Researcher: The target is the TR mART core domain of rat T-cell ecto-ADP-ribosyltransferase 2: AKLKVAWEEAKKRWNNIKPSRSYPKGFNDFHGTALVAYTGSIAVDFNRAVREFKENPGQFHYKAFHYYLTRALQLLSNGDCHSVYRGTKTRFHYTGAGSVRFGQFTSSSLSKKVAQSQEFFSDHGTLFIIKTCLGVYIKEFSFRPDQEEVLIPGYEVYQKVRTQGYNEIFLDSPKRKK

The starting minibinder is: MSKKYFSKEFINELVDEAVKLIRKEKGEKKKFTKKDLDKIYDFIKIFLISLLGMVDDEDGDDPIDLSNKKKVKYLKKYVVEVAAKYFN

Here is the predicted structure of the unmutated complex.
Amino acid sequence: AKLKVAWEEAKKRWNNIKPSRSYPKGFNDFHGTALVAYTGSIAVDFNRAVREFKENPGQFHYKAFHYYLTRALQLLSNGDCHSVYRGTKTRFHYTGAGSVRFGQFTSSSLSKKVAQSQEFFSDHGTLFIIKTCLGVYIKEFSFRPDQEEVLIPGYEVYQKVRTQGYNEIFLDSPKRKK
Amino acid sequence: MSKKYFSKEFINELVDEAVKLIRKEKGEKKKFTKKDLDKIYDFIKIFLISLLGMVDDEDGDDPIDLSNKKKVKYLKKYVVEVAAKYFN
């Protein structure tokens, strides 16, 4: 029910924005709607369901949404890399060994100011400074275009991780493709 | 020895099952080019990585315990059904 409502709202917005640009071959209304929907109210529940899939696969109810979102990022990717920022309200700890990935679709911003805003960041949180090459700039699809959003697929692997101070983590040297 | 989810053998098994499902729906004589099979393979690989959060590297861990046959069976069914449904 919650996904259906979010999908219908996203579909309306997608229909309003799609005439303004051309899209890659194979990109259709489902891809566009999925990107818009992810920028709305469903992302938190969806990301939780993705994190929980391997323990409870029978409880995963986002099959089509996950497929179209994954394909949308693949279709829009053009090989460009972006320097982006993500703020969090809780502290993340890096143990200093090996590569990392987010493991879920991850919102970020081209704007450090947006990432450090009270909406996303707290004194007890972490600021991620990220070089993403699989992330896609999705401002035109977003319910929140002022966020300058770059959507990062959870499988992007960062081979270089550096901490600075109490609350900054740099993610660099992303694997382009395997 | 446990088998990692991202072995080529494991993914190819899922490709074969997806092909069977596509033929059941679209006709038993449906032919697949190498390009078609590579697309199905790549879709399954990316979907496993994206959904399970696995790392595709030389030292990669298998995030699903292969001894849990119920979870493996459900995972196979889900991935195959999605691949078959959305293959174009």

Modeller: All structures and outcomes here are computed predictions, with no binding measurements behind them.

Researcher: The first step is Met54→Leu/Val55→Pro, in a binder loop. The backbone of Met54 hydrogen-bonds to target Arg101, and Val55 rests against that arginine. What happens?

Modeller: It ranks worse than the start, which remains the incumbent. The model cannot place this variant reliably, so no contacts explain the loss.

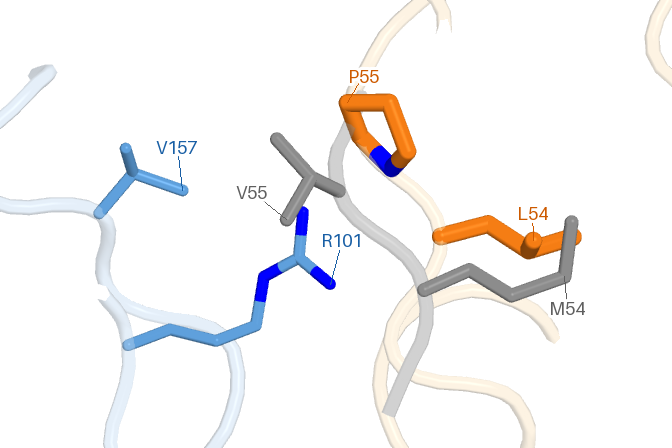
Met54→Leu/Val55→Pro with target Arg101 and Val157; old side chains are gray, new ones orange and target residues blue. The close-ups each come from a single predicted structure, whose polar contacts are dashed; the discussion ignores those that don't recur across predictions.

Researcher: What about Ser50→Gln/Val55→Pro? Val55 lies against target Arg101, while Ser50, in binder helix 2, only grazes a patch including target His66, Thr70 and Tyr155.

Modeller: This ranks far better and becomes the incumbent. The binder shifts, and Gln50 hydrogen-bonds to target Thr70 and the Gly154 backbone while contacting Phe105, Gly154 and Tyr155. Pro55 hardly meets target Arg101. Glutamine's longer reach to polar partners is a plausible cause, though the mutations are not separated.

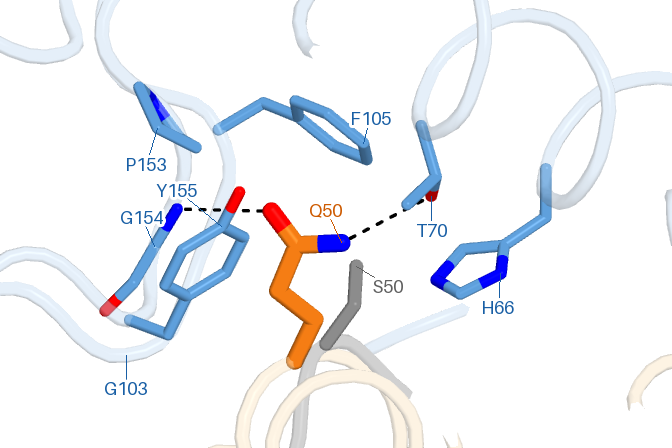
Ser50→Gln with target His66, Thr70, Phe105, Gly154 and Tyr155.

Researcher: And Leu51→Thr/Pro55→Gln? Leu51, in helix 2, sits against target Phe53 and His66, and Pro55 skims target Arg101.

Modeller: It underperforms heavily in silico. In a shifted pose, Thr51 keeps the same neighbours and Gln55 hydrogen-bonds to target Arg101, but binder Phe47 leaves target Tyr67. Small, polar threonine may cover the aromatic patch less well than leucine.

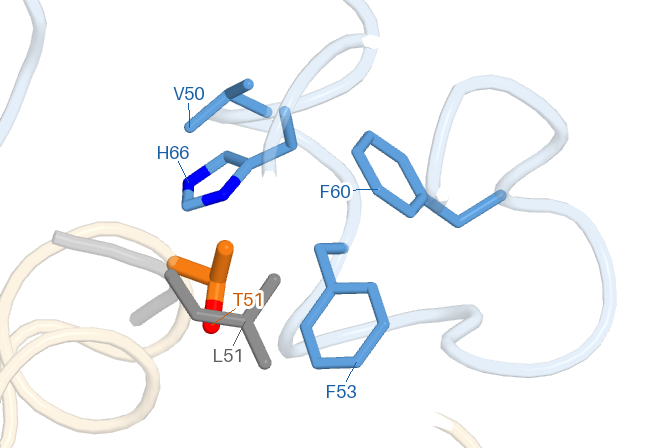
Leu51→Thr with target Val50, Phe53, Phe60 and His66.

Researcher: Next is Phe43→Tyr/Tyr78→Leu. Phe43, in helix 2, touches target Tyr67, Arg71 and Gln74. Tyr78, in helix 3, contacts target Phe53, Phe60 and Lys63, and hydrogen-bonds to His66 and the Lys63 backbone.

Modeller: By the model, this is much less likely to bind. The binder moves, with Tyr43 retaining only target Tyr67, and Leu78 only target Phe53 and Lys63. Leucine lacks both the ring and the hydroxyl, which probably matters, but either mutation could contribute.

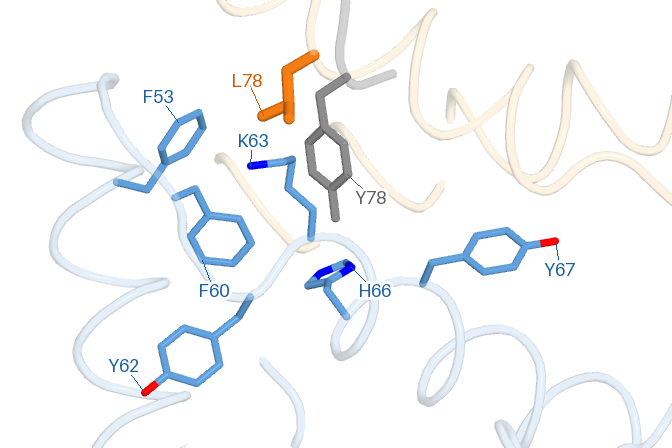
Tyr78→Leu with target Phe53, Phe60, Lys63 and His66.

Researcher: How does Gln50→Ile/Leu52→Trp fare? Gln50 bonds to target Thr70 and Gly154, and Leu52, also in helix 2, touches target Phe53 and Lys54.

Modeller: It ranks far worse. Ile50 contacts target His66 and Tyr155, but its side chain cannot hydrogen-bond. Trp52 keeps target Lys54 and loses Phe53. The missing amide, the bulky indole or both may be responsible.

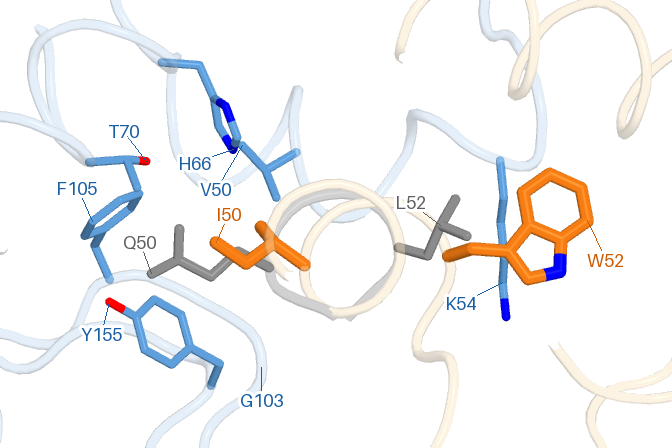
Gln50→Ile/Leu52→Trp with target Lys54, His66, Thr70 and Tyr155.

Researcher: Consider Tyr74→Phe/Tyr86→Leu, in helix 3. Tyr74 covers target Pro57 and Gly58. Tyr86 leans on target Arg71, and its backbone hydrogen-bonds to target Tyr67.

Modeller: The pair underperforms the incumbent by a wide margin in silico. Phe74 keeps its contacts, and Leu86 still meets target Arg71, but target Tyr67 loses both that backbone bond and its contact with binder Phe43. Loosening around that tyrosine is one possible reason.

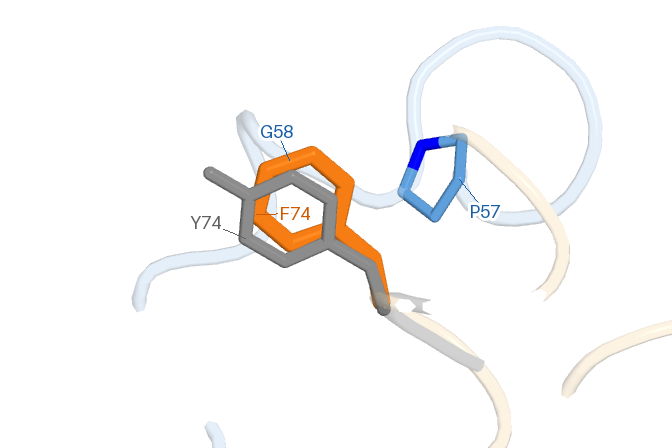
Tyr74→Phe with target Pro57 and Gly58.

Researcher: What does Ile49→Glu do alone? Ile49, in helix 2, rests against target Arg101 and Tyr155.

Modeller: The design ranks worse. Glu49 forms salt bridges with target Arg101 and Lys178 but gives up Tyr155, and binder Lys45 now sits near the similarly charged target Lys178. The salt bridges apparently do not repay the lost nonpolar contact and the cost of stripping water from a carboxylate.

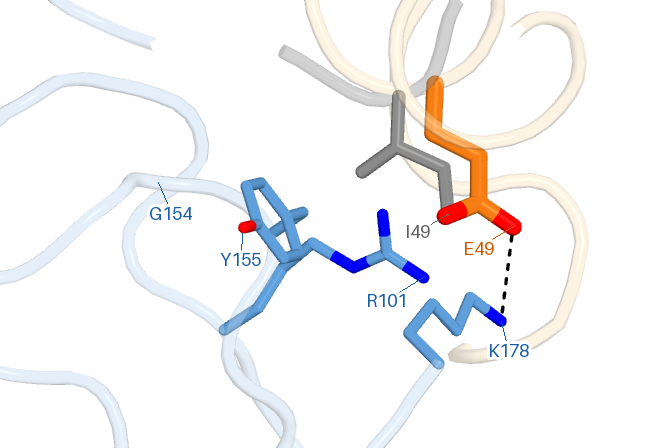
Ile49→Glu with target Arg101, Tyr155 and Lys178.

Researcher: And Phe43→Leu/Ile49→His? That replaces the ring against target Tyr67, Arg71 and Gln74, and the isoleucine against target Arg101 and Tyr155.

Modeller: Binding is far less likely, by the model. Leu43 scarcely reaches the target, and His49 keeps only target Tyr155. The pose changes, costing binder Gln50 its hydrogen bond to target Thr70. The original pair may help seat helix 2.

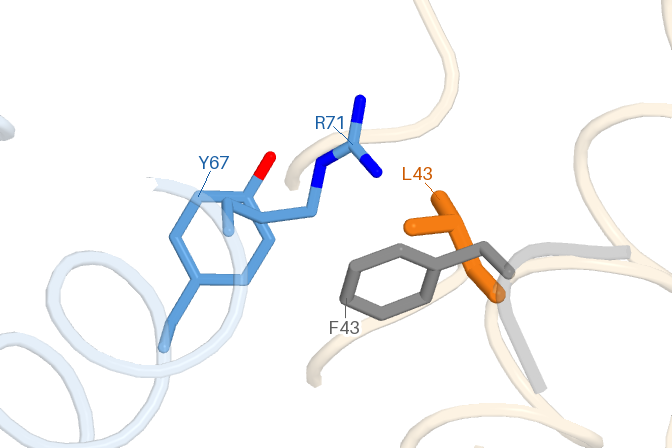
Phe43→Leu with target Tyr67 and Arg71, the old binder overlaid on the new pose.

Researcher: What about Gln50→Ser/Lys85→Thr? Gln50 bonds to target Thr70 and Gly154, while Lys85, in helix 3, lies along target Tyr67 and Tyr68.

Modeller: It ranks far worse, and no dependable binding arrangement emerges. Both replacements are shorter and might fall short of their partners, but there are no contacts to confirm that.

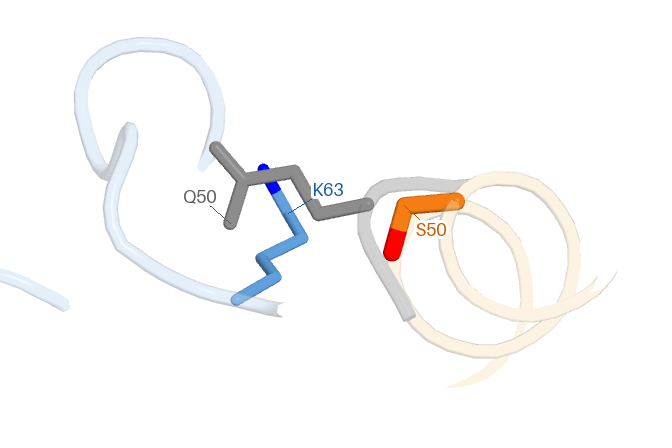
Gln50→Ser with target Lys63, the old binder overlaid on the new pose.

Researcher: The next step is Asp56→Thr. In the binder loop, Asp56 only brushes target Ser99 and Arg101.

Modeller: It slightly outperforms the incumbent in silico and takes its place. Thr56 hydrogen-bonds to the backbone of target Ser99, and the backbones of binder Thr56 and Pro55 bond to target Arg101. Binder Lys71 loses its bond to the target's Glu55 backbone. A closer-fitting loop may account for the small gain.

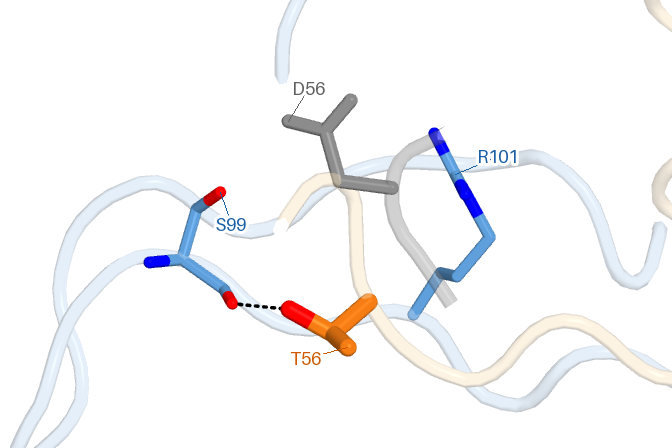
Asp56→Thr with target Ser99 and Arg101.

Researcher: Then Thr56→Asp/Val82→Ser? This removes the threonine bonded to target Ser99 and Arg101, and changes a helix 3 valine that touches target Tyr67.

Modeller: It ranks slightly better and is carried forward. Asp56 has no persistent target contact, and Ser82 still touches target Tyr67. Binder Gln50 gains a hydrogen bond to target His66 while leaving Phe105 and Gly154, and binder Tyr78 now presses against that histidine. With aspartate restored, only Val82→Ser separates this design from the second step's, so serine appears mildly helpful, perhaps by letting the helices settle differently.

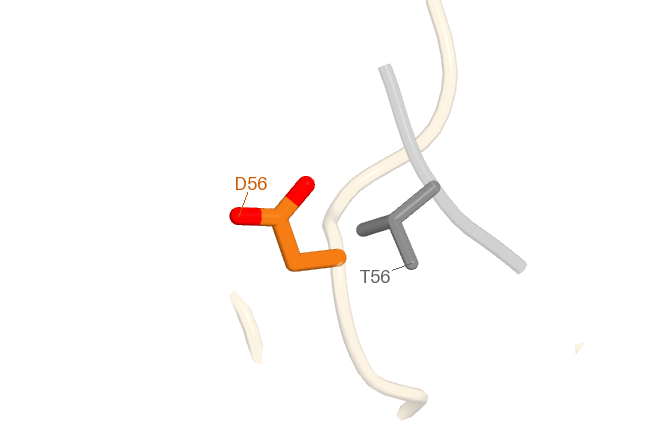
Thr56→Asp, the old binder overlaid on the new pose, with no target residue near enough to draw.

Researcher: How about Phe47→Tyr/Pro63→Phe? Phe47, in helix 2, nestles against target His66, Tyr67 and Thr70. Pro63, in the binder loop, just skims target Lys54.

Modeller: This greatly underperforms in silico, leaving no trustworthy pose. The added hydroxyl might crowd the site, or losing proline might reshape the loop; both are conjecture.

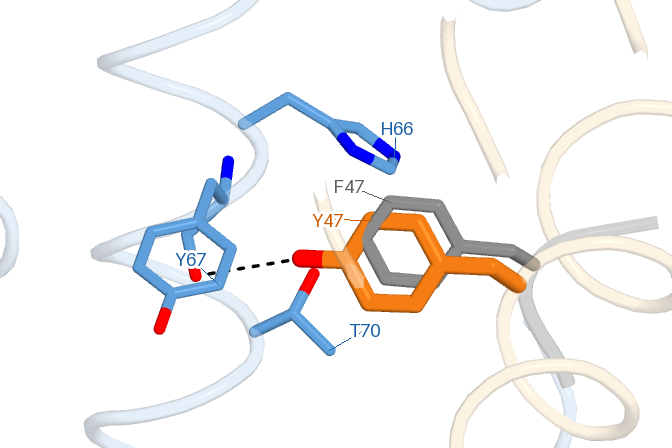
Phe47→Tyr with target His66, Tyr67 and Thr70.

Researcher: And Gln50→Ser/Tyr78→Asp? Gln50 now bonds to target His66 and Thr70, and Tyr78 sits among target Phe53, Phe60, Lys63 and His66.

Modeller: The model finds it much less likely to bind and cannot settle on a placement. A short carboxylate seems ill suited to that largely aromatic site, though the glutamine is lost too.

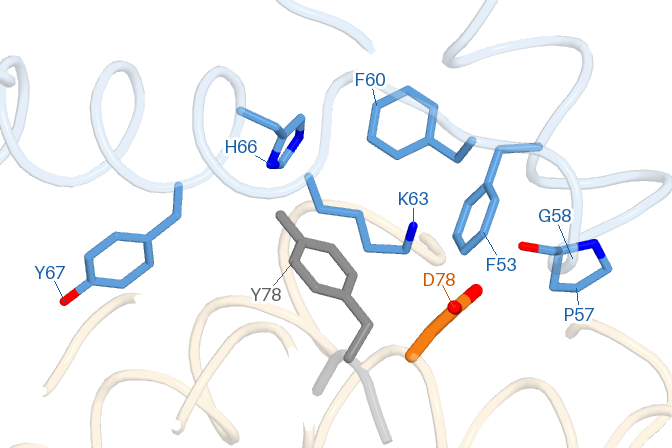
Tyr78→Asp with target Phe53, Phe60, Lys63 and His66.

Researcher: What happens with Ile46→Glu/Phe47→Trp, in helix 2? Ile46 touches target Tyr155, and Phe47 meets target His66, Tyr67 and Thr70.

Modeller: It ranks far worse, with a pose too uncertain to read. Adding charge at a nonpolar contact and enlarging the adjacent ring could each disturb the fit.

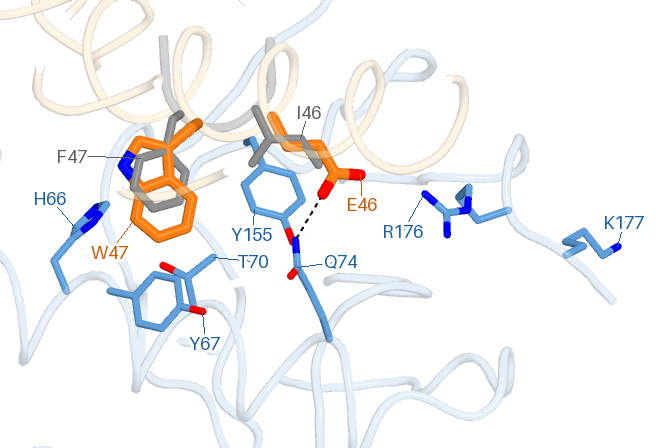
Ile46→Glu/Phe47→Trp with target His66, Tyr67, Thr70 and Tyr155.

Researcher: And Phe47→Gly/Pro63→Ser? These again replace the ring against target His66, Tyr67 and Thr70, and the proline near target Lys54.

Modeller: In silico, the variant underperforms severely and has no reliable placement. Glycine removes the side chain and tends to destabilize helices, a likely cost, although the loop mutation may share the blame.

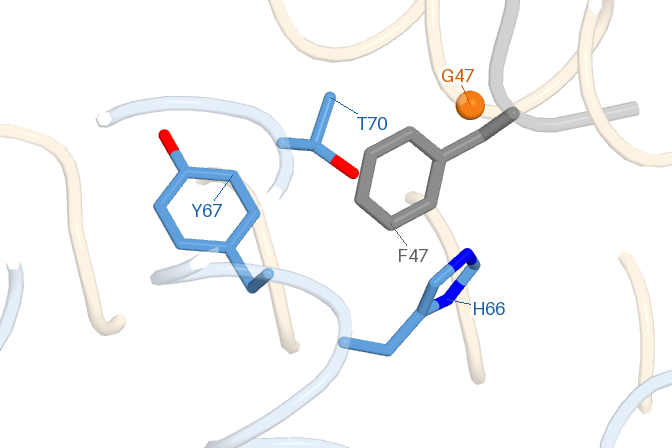
Phe47→Gly with target His66, Tyr67 and Thr70.

Researcher: What of Gln50→Ser/Tyr78→Glu? The glutamine bonds to target His66 and Thr70, and the tyrosine contacts target Phe53, Phe60, Lys63 and His66.

Modeller: It ranks far worse. Ser50 keeps target His66 and Tyr155 but loses Thr70. Glu78 forms a salt bridge with target Lys63 and touches Pro57, abandoning the aromatic residues. As the binder shifts, its Ile46 and Phe47 lose their usual ring partners. The new charge pair seemingly cannot make up for this.

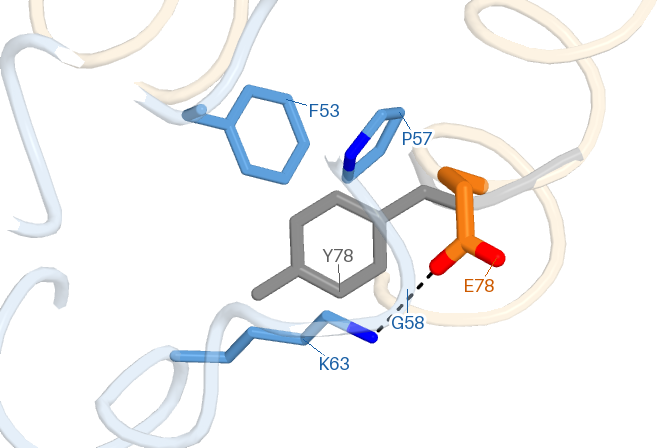
Tyr78→Glu with target Phe53, Pro57 and Lys63, the old binder overlaid on the new pose.

Researcher: Which design is best overall?

Modeller: The incumbent from the eleventh step, carrying Ser50→Gln/Val55→Pro/Val82→Ser. It ranks far better than the start, and its interface is confidently predicted. Its sequence is: MSKKYFSKEFINELVDEAVKLIRKEKGEKKKFTKKDLDKIYDFIKIFLIQLLGMPDDEDGDDPIDLSNKKKVKYLKKYVVESAAKYFN

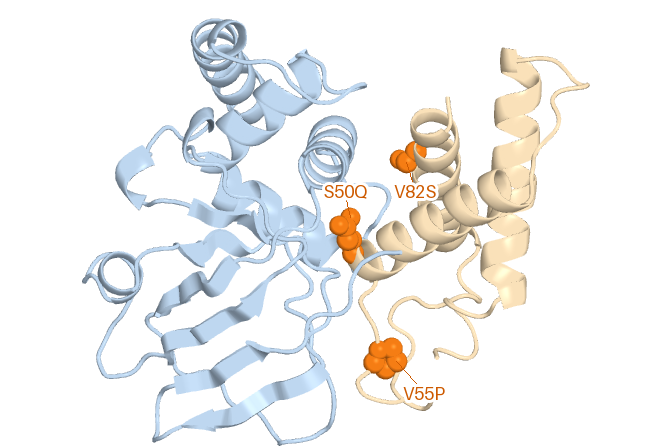
The final complex, with the target pale blue, the binder pale orange and side chains that differ from the start as orange spheres.

Researcher: What does this target want from a binder?

Modeller: The predictions favor nonpolar contact along two helices, with well-placed hydrogen bonds. On binder helix 2, that means phenylalanines at 43 and 47 against target Tyr67, isoleucines at 46 and 49 against target Tyr155, leucine at 51 against target Phe53, and glutamine at 50 reaching target His66 and Thr70. On helix 3, they favor tyrosine at 78 among target Phe53, Phe60, Lys63 and His66, flanking tyrosines at 74 and 86, and, slightly, serine at 82. Contacts from binder loop positions 55 and 56 appear dispensable.

They disfavor trading nonpolar contact for salt bridges, replacing binder Gln50, or resizing the interface rings. Glutamate at 49 is the only loss traced to a single mutation; the other warnings rest on pairs and are less certain.